# Side-chain replacements at the interface of a minibinder and OorD

A loop proline, flanked by a cysteine and an aspartate, marked the site examined on OorD, a subunit of 2-oxoglutarate-acceptor oxidoreductase from Bacillota. A helical minibinder of 91 residues was modelled against it. All structures and all shifts in binding came from computation, and none from experiment.

Target sequence, possibly one domain of the subunit: MHLEAGFAASYRTISINTALCKGCGICAALCPGALRMTGSGKAAVSDQSLCTGCRNCENHCPDYAIFIKVA

Starting binder: SSSEPSPGLLFKVFKNFSPSELYQYIVKNKKKMKKFAKDATPEEKKKQKETAKDLLKAIQYLIENNDDFKDYLDDLEEALDDFKEILKELD

Modelled complex:
Amino acid sequence: MHLEAGFAASYRTISINTALCKGCGICAALCPGALRMTGSGKAAVSDQSLCTGCRNCENHCPDYAIFIKVA
Amino acid sequence: SSSEPSPGLLFKVFKNFSPSELYQYIVKNKKKMKKFAKDATPEEKKKQKETAKDLLKAIQYLIENNDDFKDYLDDLEEALDDFKEILKELD
Repeated sequence: MHLEAGFAASYRTISINTALCKGCGICAALCPGALRMTGSGKAAVSDQSLCTGCRNCENHCPDYAIFIKVA
Repeated sequence: SSSEPSPGLLFKVFKNFSPSELYQYIVKNKKKMKKFAKDATPEEKKKQKETAKDLLKAIQYLIENNDDFKDYLDDLEEALDDFKEILKELD
């Protein structure tokens, strides 16, 4: 991926622990570009590059299953 | 008056869920925050305080503006009071 003139999309990694995820779907609804629900009913990352680091998914997950890591 | 922070973050999300699903989500978050309020770090308290405020706004809006939730009104009002108490503990 070629970055614009010294500007980068947020350098954040969305980490999902599917063992903890109970599939409420809130995170994917909050961030439908970056996150989705799988056929197994667990959250998954659709497009990591769309993460801005806002942490809405992390803050609103009732199961502590999703976290934003900063590299 | 239209420049207020939007309660719509969770409200936009909530319109995609049934009343039962939303109530369960609210109860899970209440349990999570009560469990961690005593032992939370200052950074964790700050995050949880913002989330509790978002939940309070969404619950209040559902009580006042959504007939689909009228069968849950007593439960929602109880949750509202519980989140107000959680906010006190996060101070």

At the outset, binder helix 1 covered the target's hydrophobic Ile26, Ala29 and Leu30, helix 2 lay along the loop bearing Pro62 and Tyr64, and helix 3 faced Arg55, Glu58, Asn59 and His60. In each round, a script made replacements in the incumbent, the best binder up to that point.

## The charged margins of the site

Round 1, Lys28Arg + Thr51Ala + Asp54Glu, was predicted to bind better and became the incumbent. Arg28 kept the lysine's contact with target Pro62, reached Lys22 and formed a salt bridge with Asp63, a pairing well suited to its guanidinium group. Ala51 gave up the threonine's hydrogen bond to the backbone of target Asn59, while the longer Glu54 retained a hydrogen bond to target His60 and also rested against it. The salt bridge plausibly helped, although no replacement was tested alone.

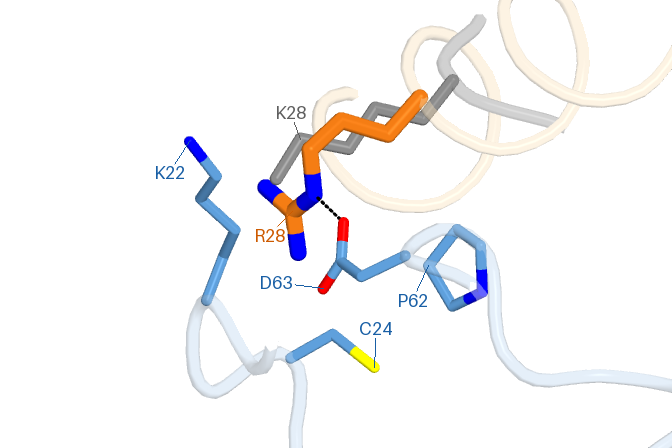
Lys28Arg beside target Lys22, Pro62 and Asp63, with the old side chain gray, the new one orange and target residues blue. Throughout, dashed lines are the polar contacts of just the one model drawn; the text follows the consensus of the predictions, so the two can differ.

Ser6Val + Lys47Asp, in round 2, was predicted to bind far better, and both replacements were carried forward. Val6 met target Leu30, whereas the serine had made no lasting contact. Lys47 had sat near the likewise positive target Arg55, despite pairing with Glu58 in the starting design; Asp47 merely grazed Asn59. Added hydrophobic contact, relief of repulsion or both could have accounted for the gain.

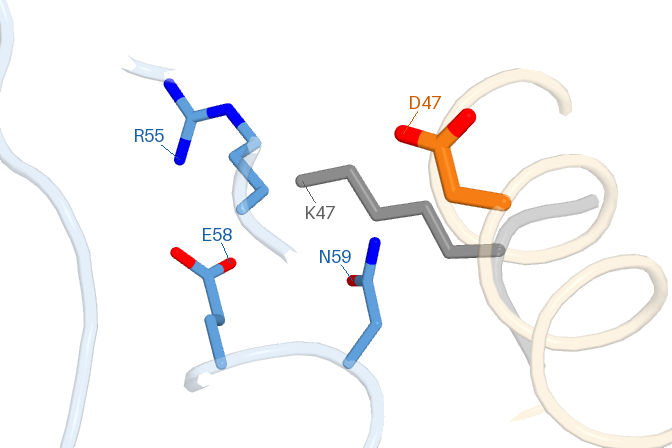
Lys47Asp with target Arg55, Glu58 and Asn59.

## The target segment from Asn59 to Tyr64

Round 3 introduced Phe14Leu + Ala51Val and was predicted to bind far worse. Leu14 scarcely reached target Ile26, against which the aromatic ring had rested. Val51 still met target Asn59 and His60 but lacked the alanine's backbone hydrogen bond to His60, suggesting that a branched side chain fitted poorly there.

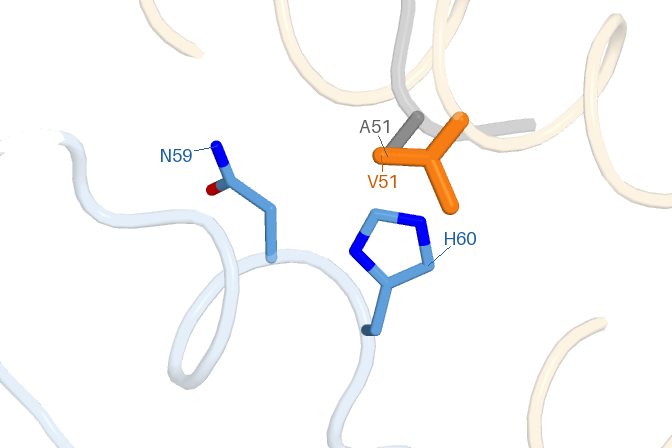
Ala51Val with target Asn59 and His60.

With Lys32Arg + Glu54Val, the round 4 design was also predicted to bind far worse. Lys32 had donated hydrogen bonds to the target backbone at Glu58 and Cys61 while lying across Pro62 and Tyr64. The variant could not be placed reliably, so its contacts were unknown. Arginine may have been the wrong shape for this site, and a valine side chain could not reproduce the hydrogen bond from Glu54 to target His60.

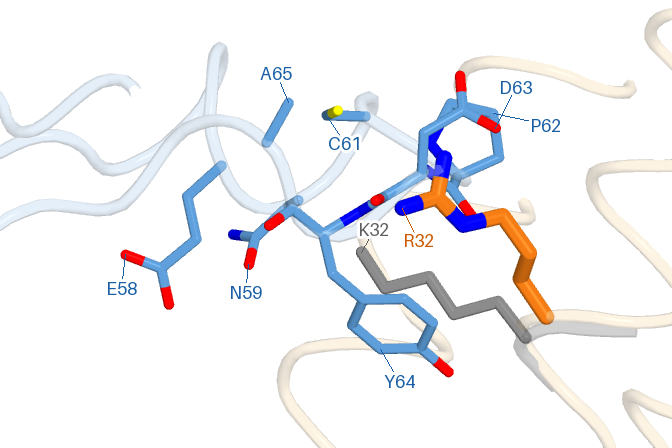
Lys32Arg, laid onto the earlier design's pose, with target Glu58, Cys61, Pro62 and Tyr64.

Far worse binding was predicted for Arg28Gln + Lys32Ala in round 5. No dependable pose emerged, but the replacements removed both the charge that had paired with target Asp63 and the amine that had bonded to the target backbone. Either loss might have loosened helix 2 from the loop.

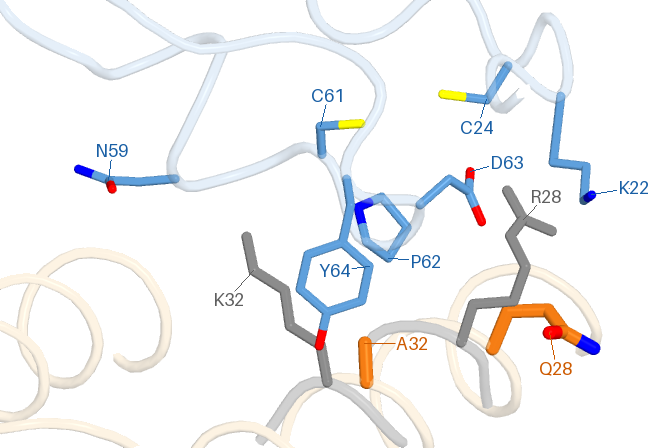
Arg28Gln + Lys32Ala, laid onto the earlier design's pose, with target Cys61, Pro62, Asp63 and Tyr64.

Round 6 combined Phe17Val + Arg28Lys and was predicted to bind far worse, again with an uncertain pose. Phe17 had leaned on target Ile26, which the shorter valine might not have reached. Lysine kept the charge at position 28 but had not bridged to target Asp63 in the starting design, so charge alone was perhaps insufficient.

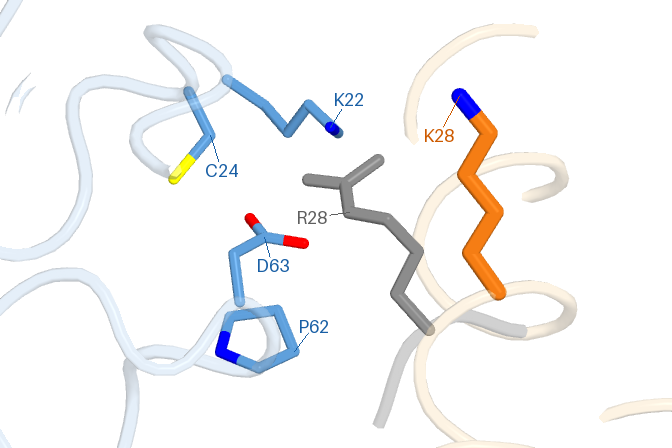
Arg28Lys, laid onto the earlier design's pose, with target Lys22, Pro62 and Asp63.

Lys32Ile + Asp47Tyr, tried in round 7, was likewise predicted to bind far worse, and its placement was unresolved. Isoleucine could not supply the lysine's side-chain hydrogen bonds, and tyrosine added bulk where aspartate had only brushed target Asn59. These rounds pointed to a need for Lys32, though it had always been replaced alongside another residue.

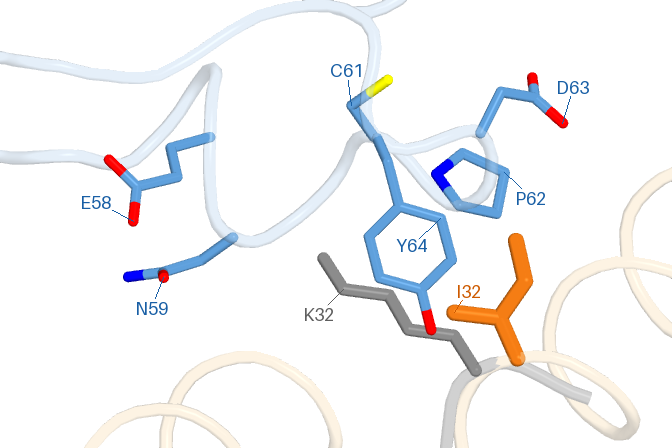
Lys32Ile, laid onto the earlier design's pose, with target Glu58, Cys61, Pro62 and Tyr64.

## The hydrophobic patch and neighbouring His60

In round 8, Leu9Ala + Asn16Gln + Asp39Asn was predicted to bind far worse. Ala9 retained little of the leucine's contact with target Leu30. Gln16 gained only a glancing contact with target Ala29, and position 39 stayed out of the interface, leaving lost hydrophobic coverage as the likeliest explanation.

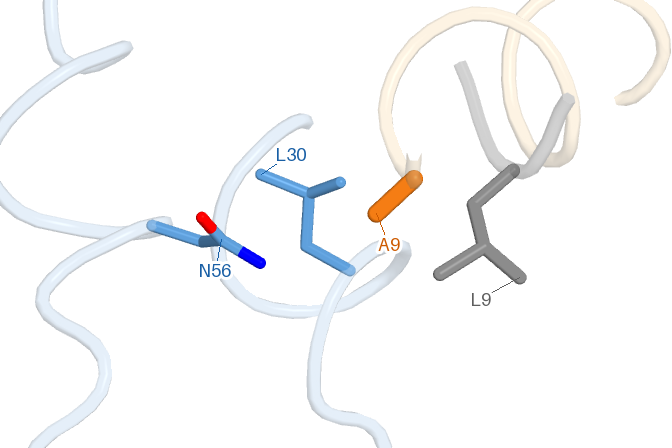
Leu9Ala, with the old binder laid onto the new pose, beside target Leu30 and Asn56.

Phe14Ile + Ala51Thr followed in round 9, with far worse predicted binding. Ile14 lost the ring's contact with target Ile26. Thr51 remained against target Asn59 and His60 without the alanine's backbone hydrogen bond, and binder Gln48 lost its bond to the Asn59 backbone. As in round 3, removal of the ring and enlargement of position 51 could not be separated.

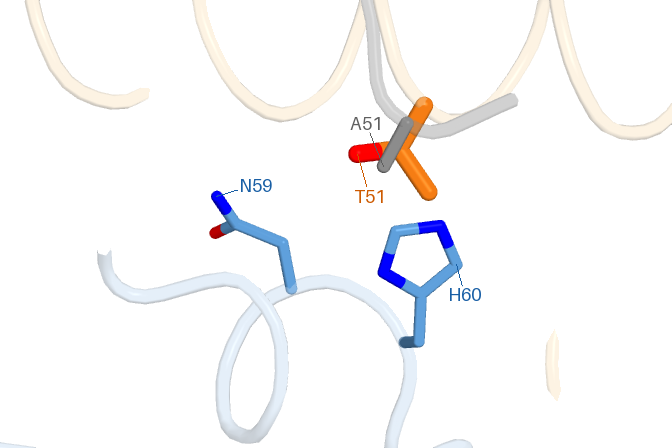
Ala51Thr with target Asn59 and His60.

Round 10 brought Asn29Met + Glu43Arg, which was predicted to bind better and succeeded the round 2 design as incumbent. The asparagine had touched only target Pro62, whereas the longer, nonpolar methionine spanned Pro62 and His60. Binder Leu55 also came against His60. Since position 43 made no stable target contact before or after, the methionine was the more probable contributor.

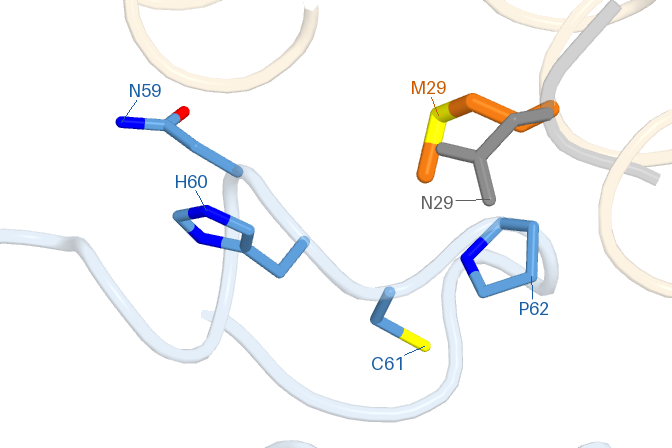
Asn29Met with target Asn59, His60, Cys61 and Pro62.

Phe17Met + Gln48Met, in round 11, was predicted to bind about as well as the incumbent and was not retained. Met17 only skimmed target Cys24 and Ile26, where the ring had rested on Cys24, and Met48 gave up the hydrogen bond to the target Asn59 backbone. Neither original contact therefore appeared essential.

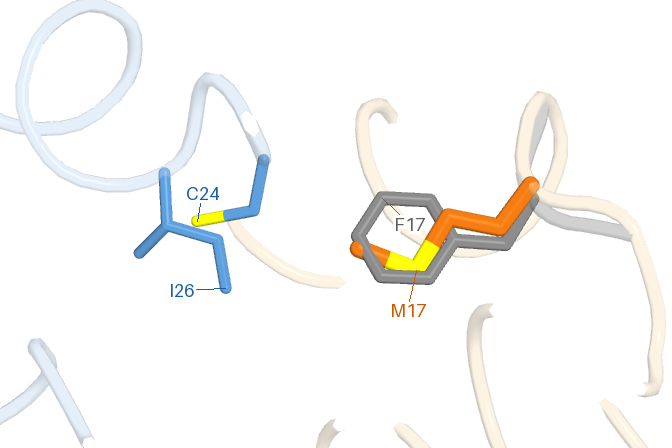
Phe17Met with target Cys24 and Ile26.

The lone replacement of round 12, Val13Ala, was predicted to bind better and was kept. Valine had pressed against target Ile26, while alanine lightly touched Ile26 and Ala29. Binder Leu10 also lost contact with Ile26, and binder Arg43 approached the like-charged target Arg55. These contacts did not explain the gain, although it belonged to this replacement alone.

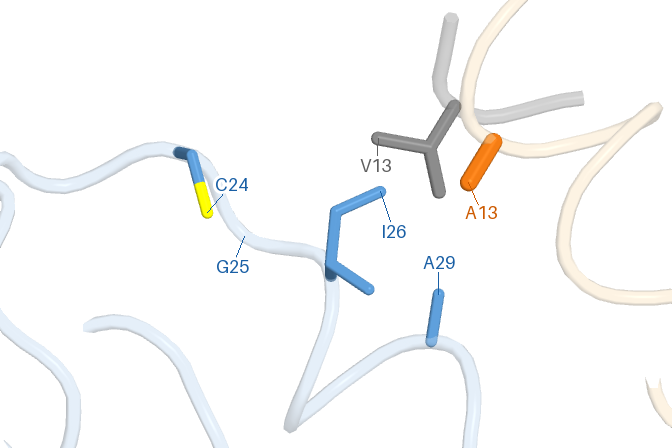
Val13Ala with target Cys24, Gly25, Ile26 and Ala29.

For Phe14His + Tyr25Leu + Lys35Arg, in round 13, the prediction was far worse binding. The more polar His14 left target Ile26. Leu25 still met target Ile26 and Pro62 but lost Cys24 and, lacking a hydroxyl, the tyrosine's hydrogen bond to the His60 backbone. Binder Leu10 parted from target Leu30 and His60. Gains elsewhere, including firmer contact between Arg35 and target Tyr64, apparently did not compensate.

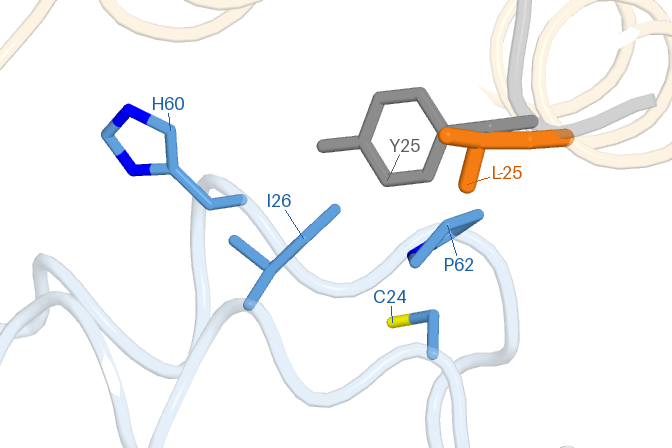
Tyr25Leu with target Cys24, Ile26, His60 and Pro62.

## The binder's framework and contact face

Round 14 made the binder replacements Ile26Leu + Phe83Met, which left predicted binding essentially unchanged. Neither position, in helices 2 and 4 respectively, engaged the target before or after, and both remained hydrophobic. The incumbent stood.

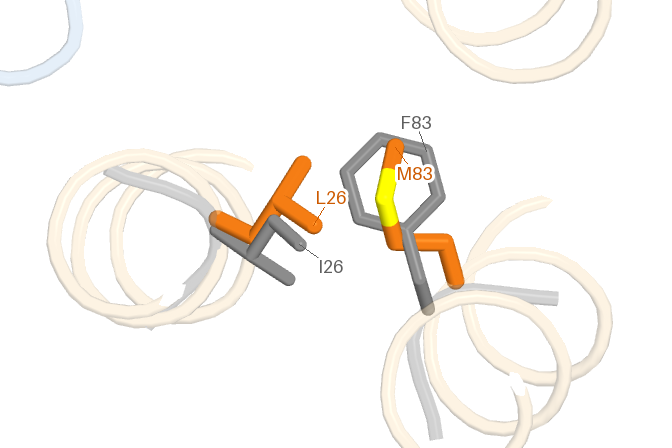
Ile26Leu + Phe83Met in the binder, with no target residue close enough to be drawn.

Leu55Ile + Lys57Leu was predicted to bind much like the incumbent in round 15 and was set aside. Isoleucine preserved its isomer's contact with target His60, and position 57 had no persistent target partner in either form.

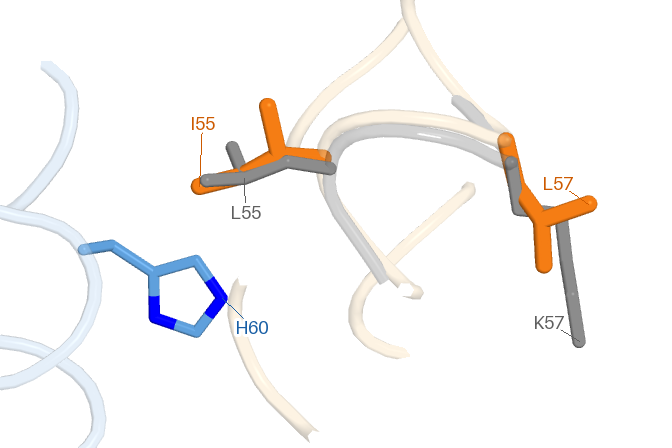
Leu55Ile + Lys57Leu with target His60.

In round 16, Tyr23Arg made no appreciable difference to predicted binding and was not adopted. Neither side chain engaged the target. Elsewhere, binder Leu10 and Phe36 gained contact with target Ile26 and Tyr64 respectively, while binder Lys32 drew away from Pro62.

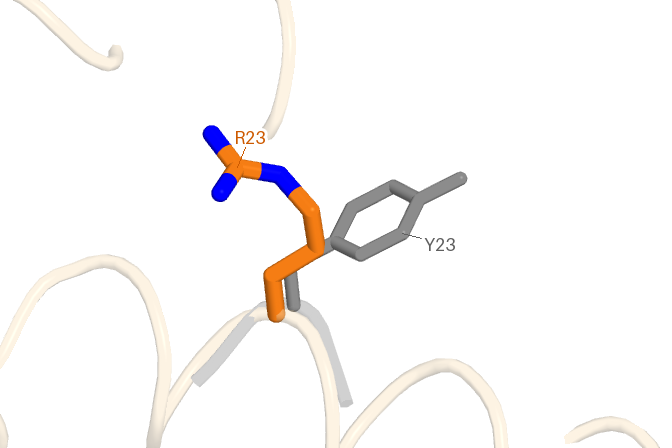
Tyr23Arg in the binder, with no target residue near enough to be shown.

Round 17, Leu10Trp + Lys35Leu, was predicted to bind far worse. Trp10 kept the leucine's contacts with target Leu30 and His60 and added Ile26, but binder Leu55 lost its contact with His60. Position 35 only grazed target Tyr64 in either form. The bulky indole may have disturbed the fit around His60, though an effect of losing the lysine could not be excluded.

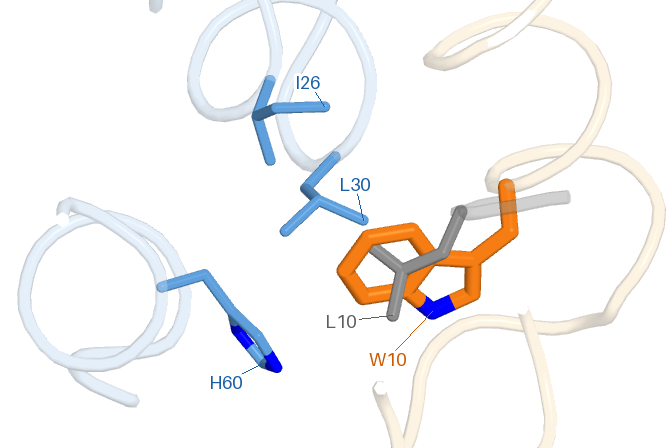
Leu10Trp with target Ile26, Leu30 and His60.

## The interface as a whole

The best design was the incumbent from round 12, predicted to bind far better than the starting binder and with a confidently modelled interface. It carried Ser6Val + Val13Ala + Lys28Arg + Asn29Met + Glu43Arg + Lys47Asp + Thr51Ala + Asp54Glu.

Final binder: SSSEPVPGLLFKAFKNFSPSELYQYIVRMKKKMKKFAKDATPREKKDQKEAAKELLKAIQYLIENNDDFKDYLDDLEEALDDFKEILKELD

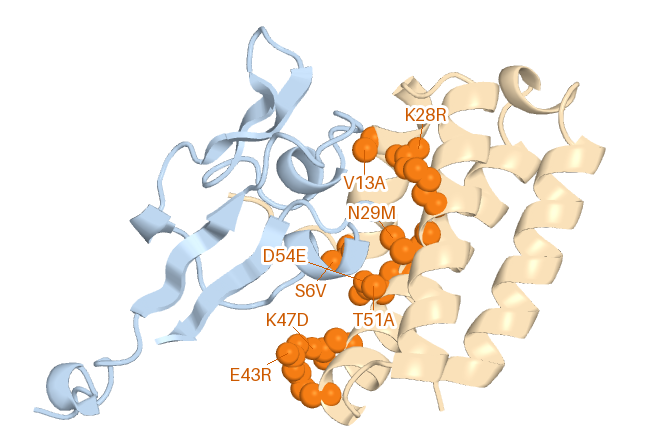
The final complex, with the target pale blue, the binder pale orange and side chains that differ from the start as orange spheres.

Along the target's Pro62 loop, the predictions favored side chains that combined close packing with specific polar bonds: Tyr25 to the His60 backbone, Arg28 to Asp63, and Lys32 to the backbone of Glu58 and Cys61. Around target His60, they favored a flexible, nonpolar Met29, a small Ala51, a hydrogen-bonding Glu54 and an aliphatic residue at position 55. The target's Ile26 and Leu30 were best covered by leucines at binder positions 9 and 10 and a phenylalanine at 14, with alanine preferred to valine at 13.

The predictions argued against replacing binder Tyr25, Arg28 or Lys32, even with charge preserved, and against shortening Leu9, exchanging Phe14, or adding bulk at positions 10 and 51. At position 47, near target Arg55, they leaned toward aspartate over lysine or tyrosine. Except at position 13, these preferences were inferred from replacements made in combination.